# A helical minibinder against a RusA family endodeoxyribonuclease

The binder covered one face of a helix, and the loop just before it, on a RusA family endodeoxyribonuclease. This surface mixed hydrophobic side chains with several lysines and an aspartate. The starting design, an 87-residue minibinder, met it mainly through helices 1 and 3.

Target sequence: MSYSLKLELKNNPVPYKRTTQRAKFVCKDYLKYLDFKKLLQIEFRKQNGISPNQAFDSKKQYEFSLKIGFNNKKHGDADNIVKAVLDALFENDKNVLKGKYEIVAFKKAFLDLEISQYDFKEGLSYEQ

Starting binder: GLEEELREVLEGAEVAINIANRMIDAGIARRRFERLRRRLRKAMREGYELVRLGESEERAEAFENAIDALASVIEQIVELMEEEERQ

Predicted structure:
């Protein structure tokens, strides 16, 4: 079973930002991250017909492939963008065992994500 | 100063408007987000007017009240968003 998410964006993908203390909820950068996280969740449901928390089983393992495009040089680090995407889609990122990402464009902001169940028949689960 | 704080919270309010618009467009808690968006826009109008008038000792309390009002509505938007995420 696999799912995809393809987004063309007006602004660059937004990197992960840690939750701050409640008094700092008015920080625009944190709010931009929250908005981006919601965009990912809403678009995932729209494109796949199912919400991320219904699509991904906490007992299964997953892998991903993510292509990232930026429309200018003012952008976050790609690994923090990957973290933002995974945080938006998975309740627990421990279920993501394999992944790759690639910056593929500088003229256009977008994300092209594929997620599939990890096909690893010998290393099946965390036990012991 | 208070004028810098108000400008910063107004920037956050602009982003919170985008969040509310996204939730409304997606049909998620539409009426509640529409109400919060209306309240935030009203508080933003007052905040922008204070910025235009400028900070002074006479207006210091108005600046503080505007900052608090904006922060309160932004927090309510975030809380509602998180409530909907849990459902």
């Amino acid at each position: 079973m696999s799912y995809s998410l393809k987004l063309e964006l007006k602004n660059n993908p937004v990197p992960y930002k840690r939750t701050t203390q409640r008094a700092k909820f008015v920080c625009k950068d944190y709010l931009k991250y929250l908005d981006f996280k919601k965009l990912l969740q809403i678009e995932f449901r729209k494109q796949n017909g199912i919400s991320p928390n219904q699509a991904f089983d906490s007992k299964k393992q997953y892998e991903f492939s993510l292509k990232i495009g930026f429309n200018n040089k003012k952008h976050g680090d790609a690994d923090n963008i990957v973290k933002a995407v995974l945080d938006a889609l998975f309740e627990n990122d421990k279920n993501v065992l394999k992944g790759k990402y690639e910056i593929v464009a500088f003229k256009k902001a977008f994300l092209d994500l594929e997620i599939s169940q990890y096909d690893f028949k010998e290393g099946l689960s965390y036990e012991q | 100063g208070l004028e810098e704080e108000l400008r910063e919270v107004l920037e956050g309010a602009e982003v919170a408007i985008n969040i509310a618009n996204r939730m409304i467009d997606a049909g998620i808690a539409r009426r509640r987000f529409e109400r919060l968006r209306r309240r935030l826009r009203k508080a933003m109008r007052e905040g922008y007017e204070l910025v235009r008038l400028g900070e002074s000792e006479e207006r210091a309390e108005a600046f503080e009240n505007a900052i608090d009002a904006l922060a309160s509505v932004i927090e309510q938007i975030v809380e509602l968003m998180e409530e909907e995420e849990r459902q």

All structures and outcomes here were computed by structure prediction, and binding was never measured. Each step made substitutions in the parent, the best binder so far, and was compared with it.

## The helix 1 face and its supporting helices

The first step, I19V with I28P and E75P, was disfavored by the calculation. Binder V19 still lay against target D35, but P28 lost the contact with target I42, and P75 gave up target F25 and only grazed target A23. The binder shifted, detaching its V9 and V15 from the target. Proline may have distorted helix 3, although its effect was not isolated.

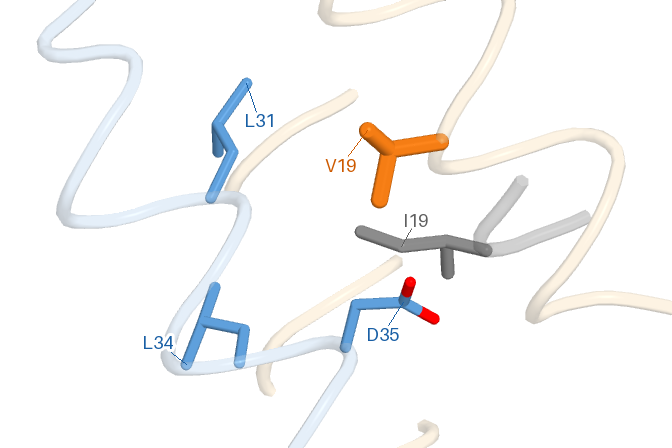
I19V beside target L31, L34 and D35, with the old side chain gray, the new one orange and target residues blue. These views use one predicted model apiece and draw its polar contacts as dashes; the description keeps to bonds found in a majority of the models.

The calculation favored F33M, which became the parent. Neither side chain at this helix 2 position touched the target steadily. Elsewhere, binder I19 gained target L34, E85 settled against target Q41, and R22 traded contact with target I42 for closer packing on target D35. A flexible methionine may have let the helices adjust, an indirect effect.

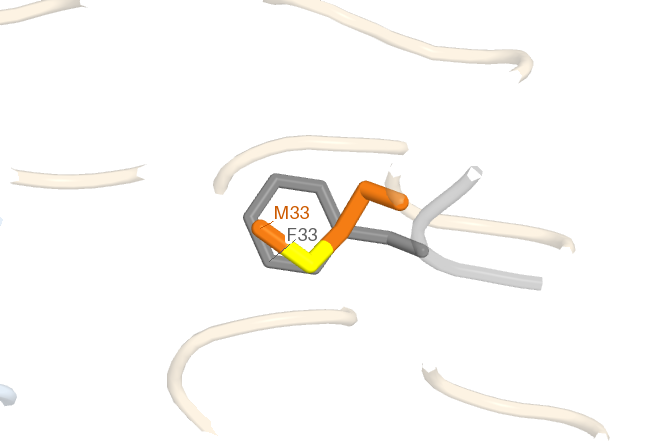
F33M, with no target residue near enough to be drawn.

R22Y with E85H was strongly disfavored, and the binder could no longer be placed reliably. In the parent, R22 formed a salt bridge with target D35 and lay along target K38 and L39, while E85 paired with target K37 and hydrogen-bonded to target Q41. Removing both charge pairs probably left too little to orient the helices.

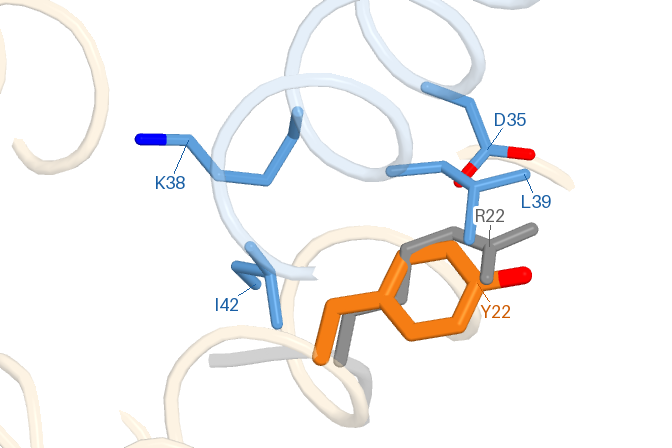
R22Y with target D35, K38, L39 and I42.

The combination I19L, I74V and E75R was neither favored nor disfavored, so the parent was kept. Binder L19 moved from target L34 and D35 to K38. V74 retained target F25 and L31, and R75 still rested on target F25 despite the reversed charge, suggesting that this contact did not need an acid.

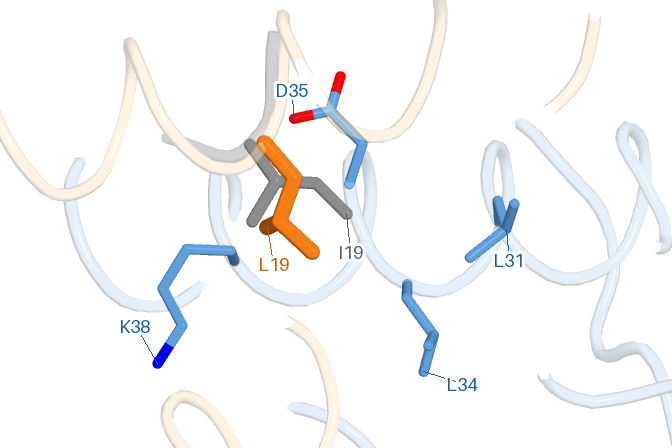
I19L with target L31, L34, D35 and K38.

## The target loop and the central aspartate

The calculation disfavored E11W with I74T and E75L. Binder W11 lay against target K28 but could not keep the salt bridge. The smaller, polar T74 held target L31 and lost F25, while L75 moved from target F25 to V26. A salt bridge between binder E82 and target K24 also disappeared. Lost charge pairing and thinner hydrophobic cover may both have contributed.

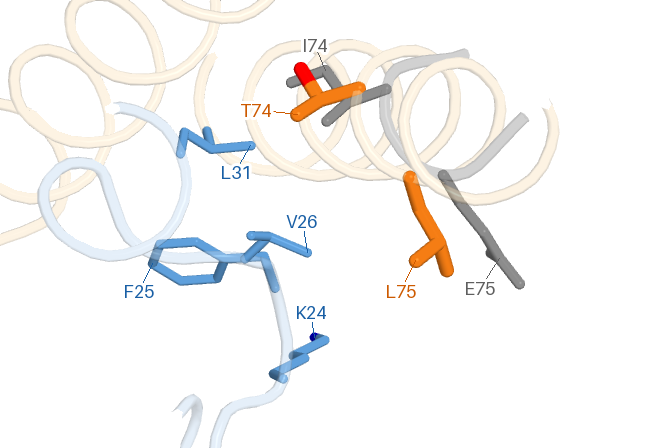
I74T and E75L with target K24, F25, V26 and L31.

G12F alone was strongly disfavored. The glycine in helix 1 had only brushed target K28 and L31, whereas phenylalanine pressed on both and on target F25 and V26. Binder E11, E75 and E82 each lost a contact in return. The ring probably crowded a spot where the helix needed to approach closely, so its added contacts brought no net benefit.

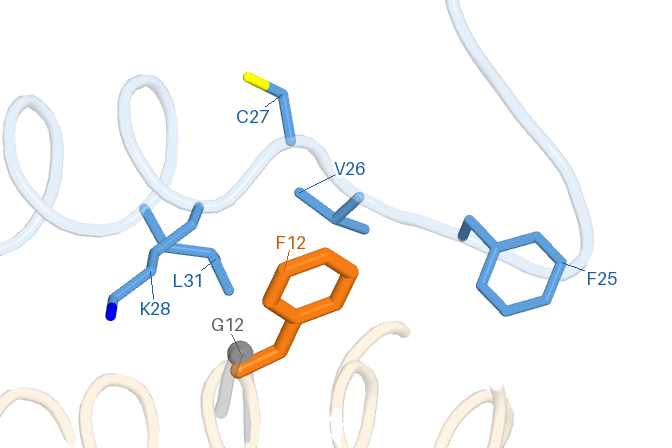
G12F with target F25, V26, C27, K28 and L31.

R22E with A71L was also heavily disfavored. Binder E22 put a negative charge beside target D35, replacing a salt bridge with likely repulsion. In helix 3, L71 reached target V26, where alanine had just skimmed target F25. The charge reversal was the more plausible cause, though the two were tested together.

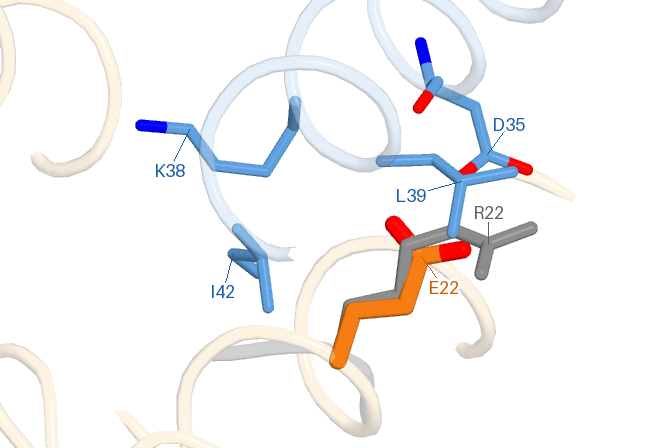
R22E with target D35, K38, L39 and I42.

The calculation strongly disfavored R22M with A26V and M81Y, and gave no dependable binding position. Methionine kept much of arginine's length but lacked the charge to pair with target D35. The other substitutions added bulk where binder A26 had met target I42 and M81 had met target L34 and K38. Either lost charge or crowding could explain the result.

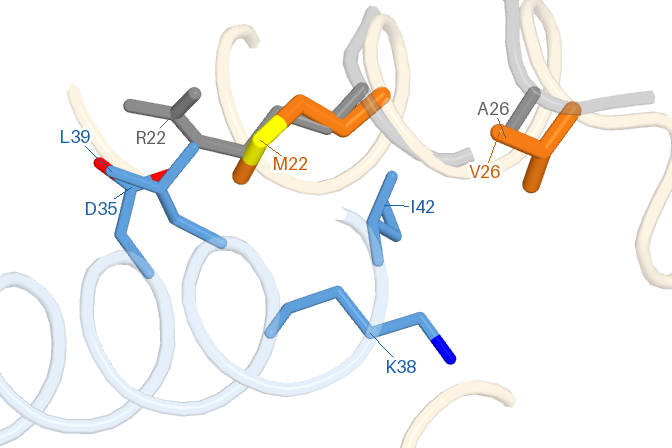
R22M and A26V with target D35, K38, L39 and I42.

## Charged contacts along the target helix

On its own, E85V was disfavored. The glutamate near the end of helix 3 had bridged to target K37 and hydrogen-bonded to target Q41. Valine could do neither and made only glancing contact with target K38 and Q41. Binder I19 also lost target L34. This patch appeared to need a side chain with reach and a polar tip.

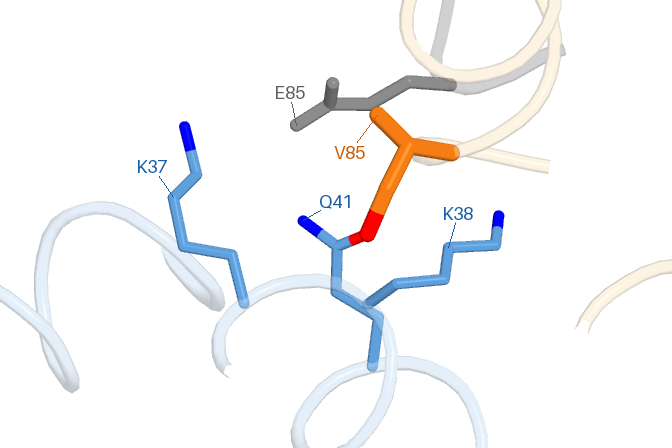
E85V with target K37, K38 and Q41.

R22Y with A26E and E82M was disfavored by a wide margin, leaving the binder's placement uncertain. The step removed the salt bridges from binder R22 to target D35 and from binder E82 to target K24. It also put a charge where A26 had touched hydrophobic target I42. Their separate effects could not be resolved.

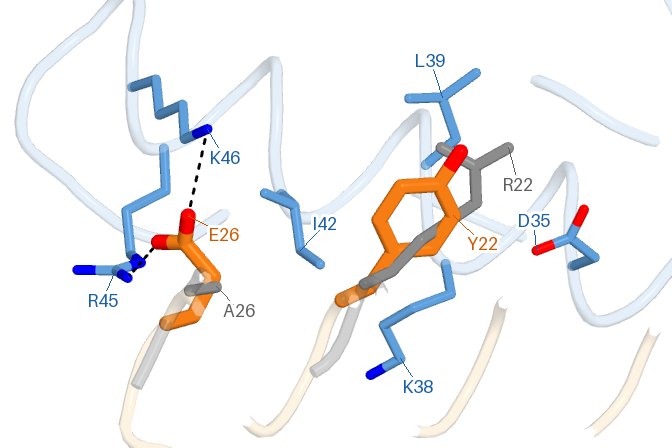
R22Y and A26E with target D35, K38, L39, I42, R45 and K46.

The calculation disfavored E11K with I74R. Binder K11 lost the salt bridge to target K28 and scarcely touched it, as expected for like charges. R74 kept target L31 and exchanged F25 for V26, but brought a charge into a hydrophobic patch. Added positive charge probably suited this lysine-rich surface poorly at these positions.

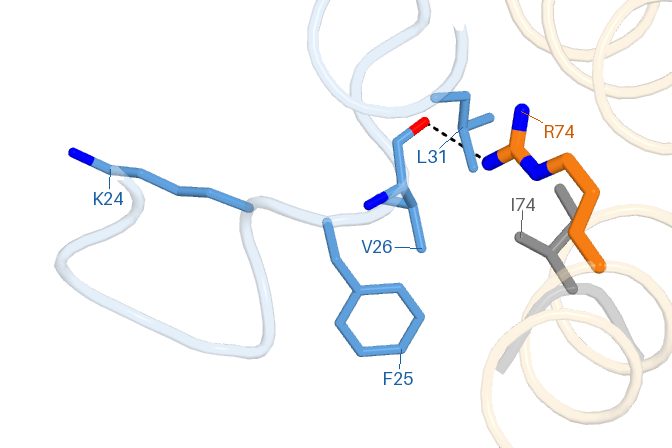
I74R with target K24, F25, V26 and L31.

A step combining V15E, A71L and E84V was disfavored. Binder E15 kept valine's contacts with target L31 and K32 and added K28, but formed no salt bridge with either lysine. L71 lay on target F25 and V26, and position 84 stayed clear of the target. Placing a carboxylate against target L31 may have cost more than the extra contacts returned.

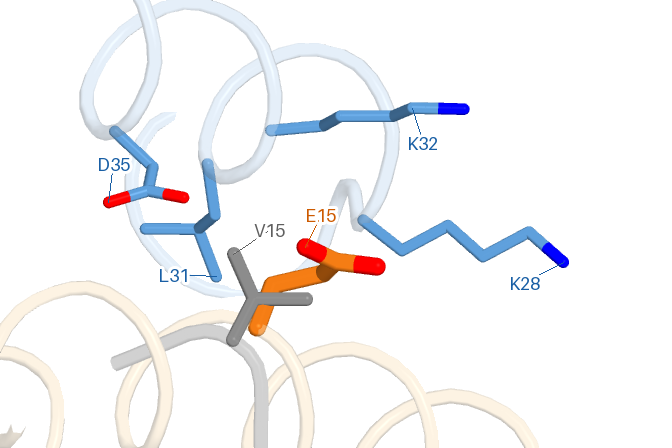
V15E with target K28, L31, K32 and D35.

I19L with R22E was strongly disfavored by the calculation. Binder L19 again left target L34 and D35 for K38, and E22 again faced the like charge of target D35. Because I19L had appeared in a neutral step, the reversal at position 22 was the likelier source of the penalty.

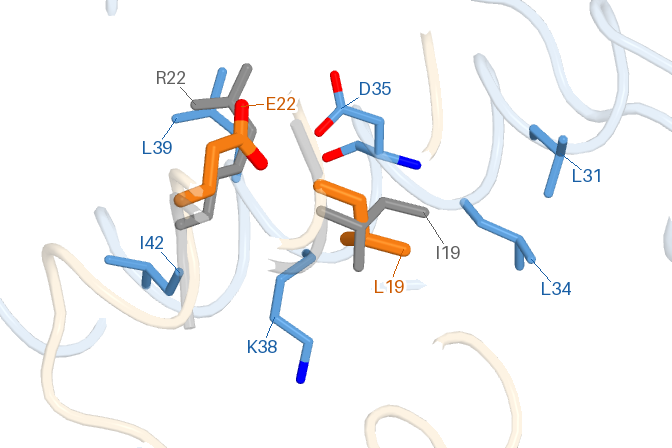
R22E and I19L with target L31, L34, D35, K38, L39 and I42.

N18P with I19N and A26R was heavily disfavored as well, and no reliable arrangement of the complex emerged. Binder N18 had only lightly touched target D35, but proline there could have kinked helix 1. The other substitutions put polar groups where I19 had covered target L34 and D35 and where A26 had met target I42.

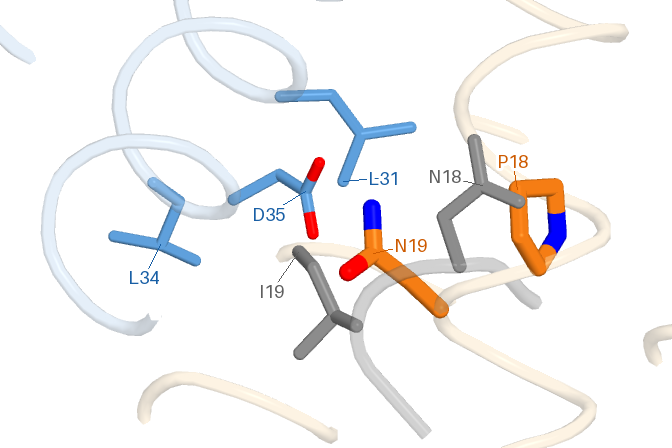
I19N and N18P with target L31, L34 and D35.

## Helix 3 and the edges of the interface

A71M left the calculated outcome essentially unchanged and was not kept. Methionine reached target V26, whereas alanine had only skimmed target F25. This edge apparently had room for a longer side chain but did not reward it.

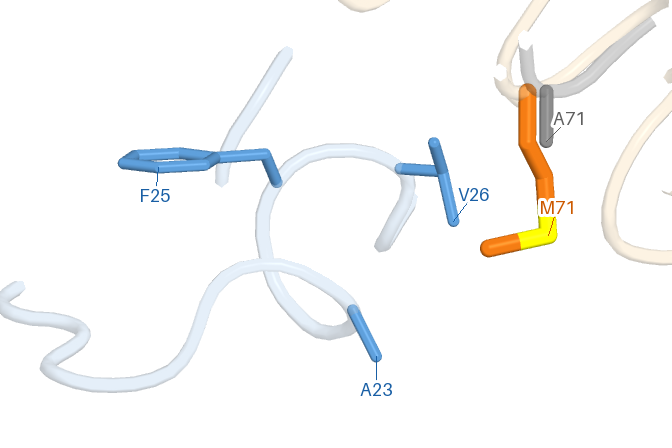
A71M with target A23, F25 and V26.

The calculation favored E64K with L70I, and both entered the parent. Neither helix 3 position contacted the target steadily before or after, and binder E11 lost some packing against target K28. The contacts did not explain the gain, which may have arisen within the binder's own fold.

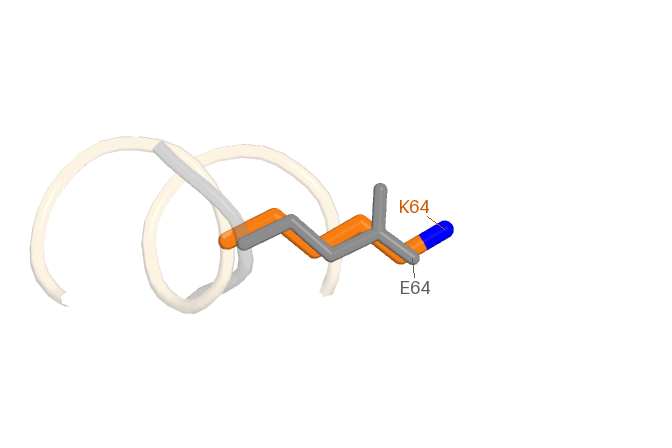
E64K, with no target residue near enough to be drawn.

G1S with E34L and E82F was favored, and all were retained. Binder positions 1 and 34 remained off the interface. Binder E82 no longer had a steady partner in this parent, whereas F82 packed against target L34 alongside binder V78 and M81. Binder Q87 gained a backbone hydrogen bond to target N53, while I74 lost target F25 and E85 lost some packing on target Q41. Better cover of target L34 was a plausible but unisolated cause.

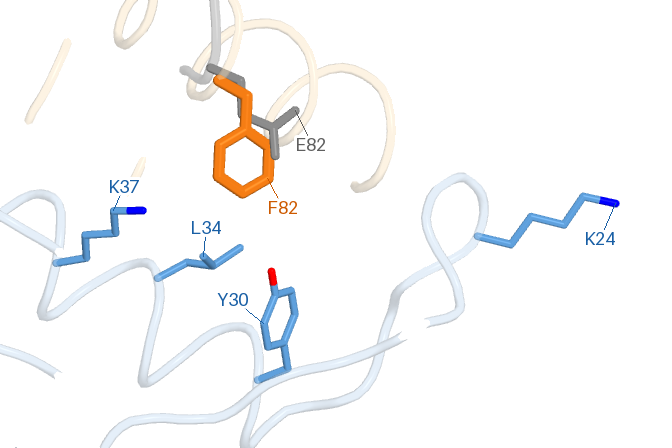
E82F with target K24, Y30, L34 and K37.

## What the surface asks of a binder

The best design carried G1S, F33M, E34L, E64K, L70I and E82F. The calculation strongly favored it over the start and predicted its interface with confidence.

Best design: SLEEELREVLEGAEVAINIANRMIDAGIARRRMLRLRRRLRKAMREGYELVRLGESEERAEAFKNAIDAIASVIEQIVELMFEEERQ

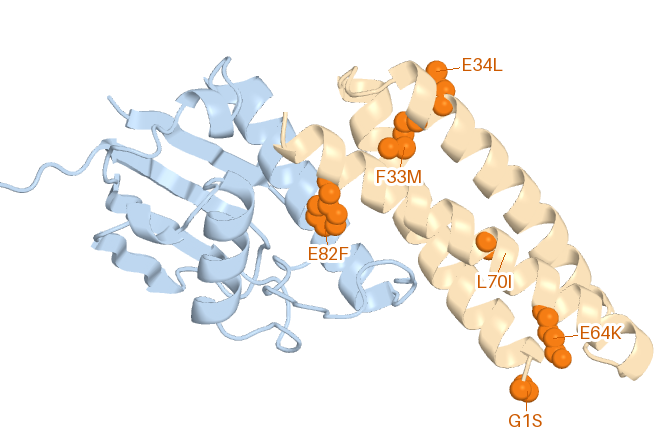
The whole final complex, with the target pale blue, the binder pale orange and side chains that differ from the start as orange spheres.

The predictions favored a hydrophobic strip held by complementary charges. Binder V9, V15, I19 and I74 covered target V26, L31 and L34, with V78, M81 and F82 also gathered on target L34. Binder A26 and I28 met target I42. Among the charges, binder R22 paired with target D35, E11 with target K28, and E85 with target K37 while hydrogen-bonding to Q41. Every step that replaced one of these charged residues was disfavored, most severely at position 22, although only E85 was changed alone.

The predictions therefore favored keeping arginine at binder position 22, acids at 11 and 85, glycine at 12 and nonpolar side chains along the strip. They argued against bulk at 12 and, less directly, against an acid facing target D35, charges on the hydrophobic contacts and prolines within the helices. Positions off the interface were also worth varying, since most of the retained substitutions made no steady contact with the target.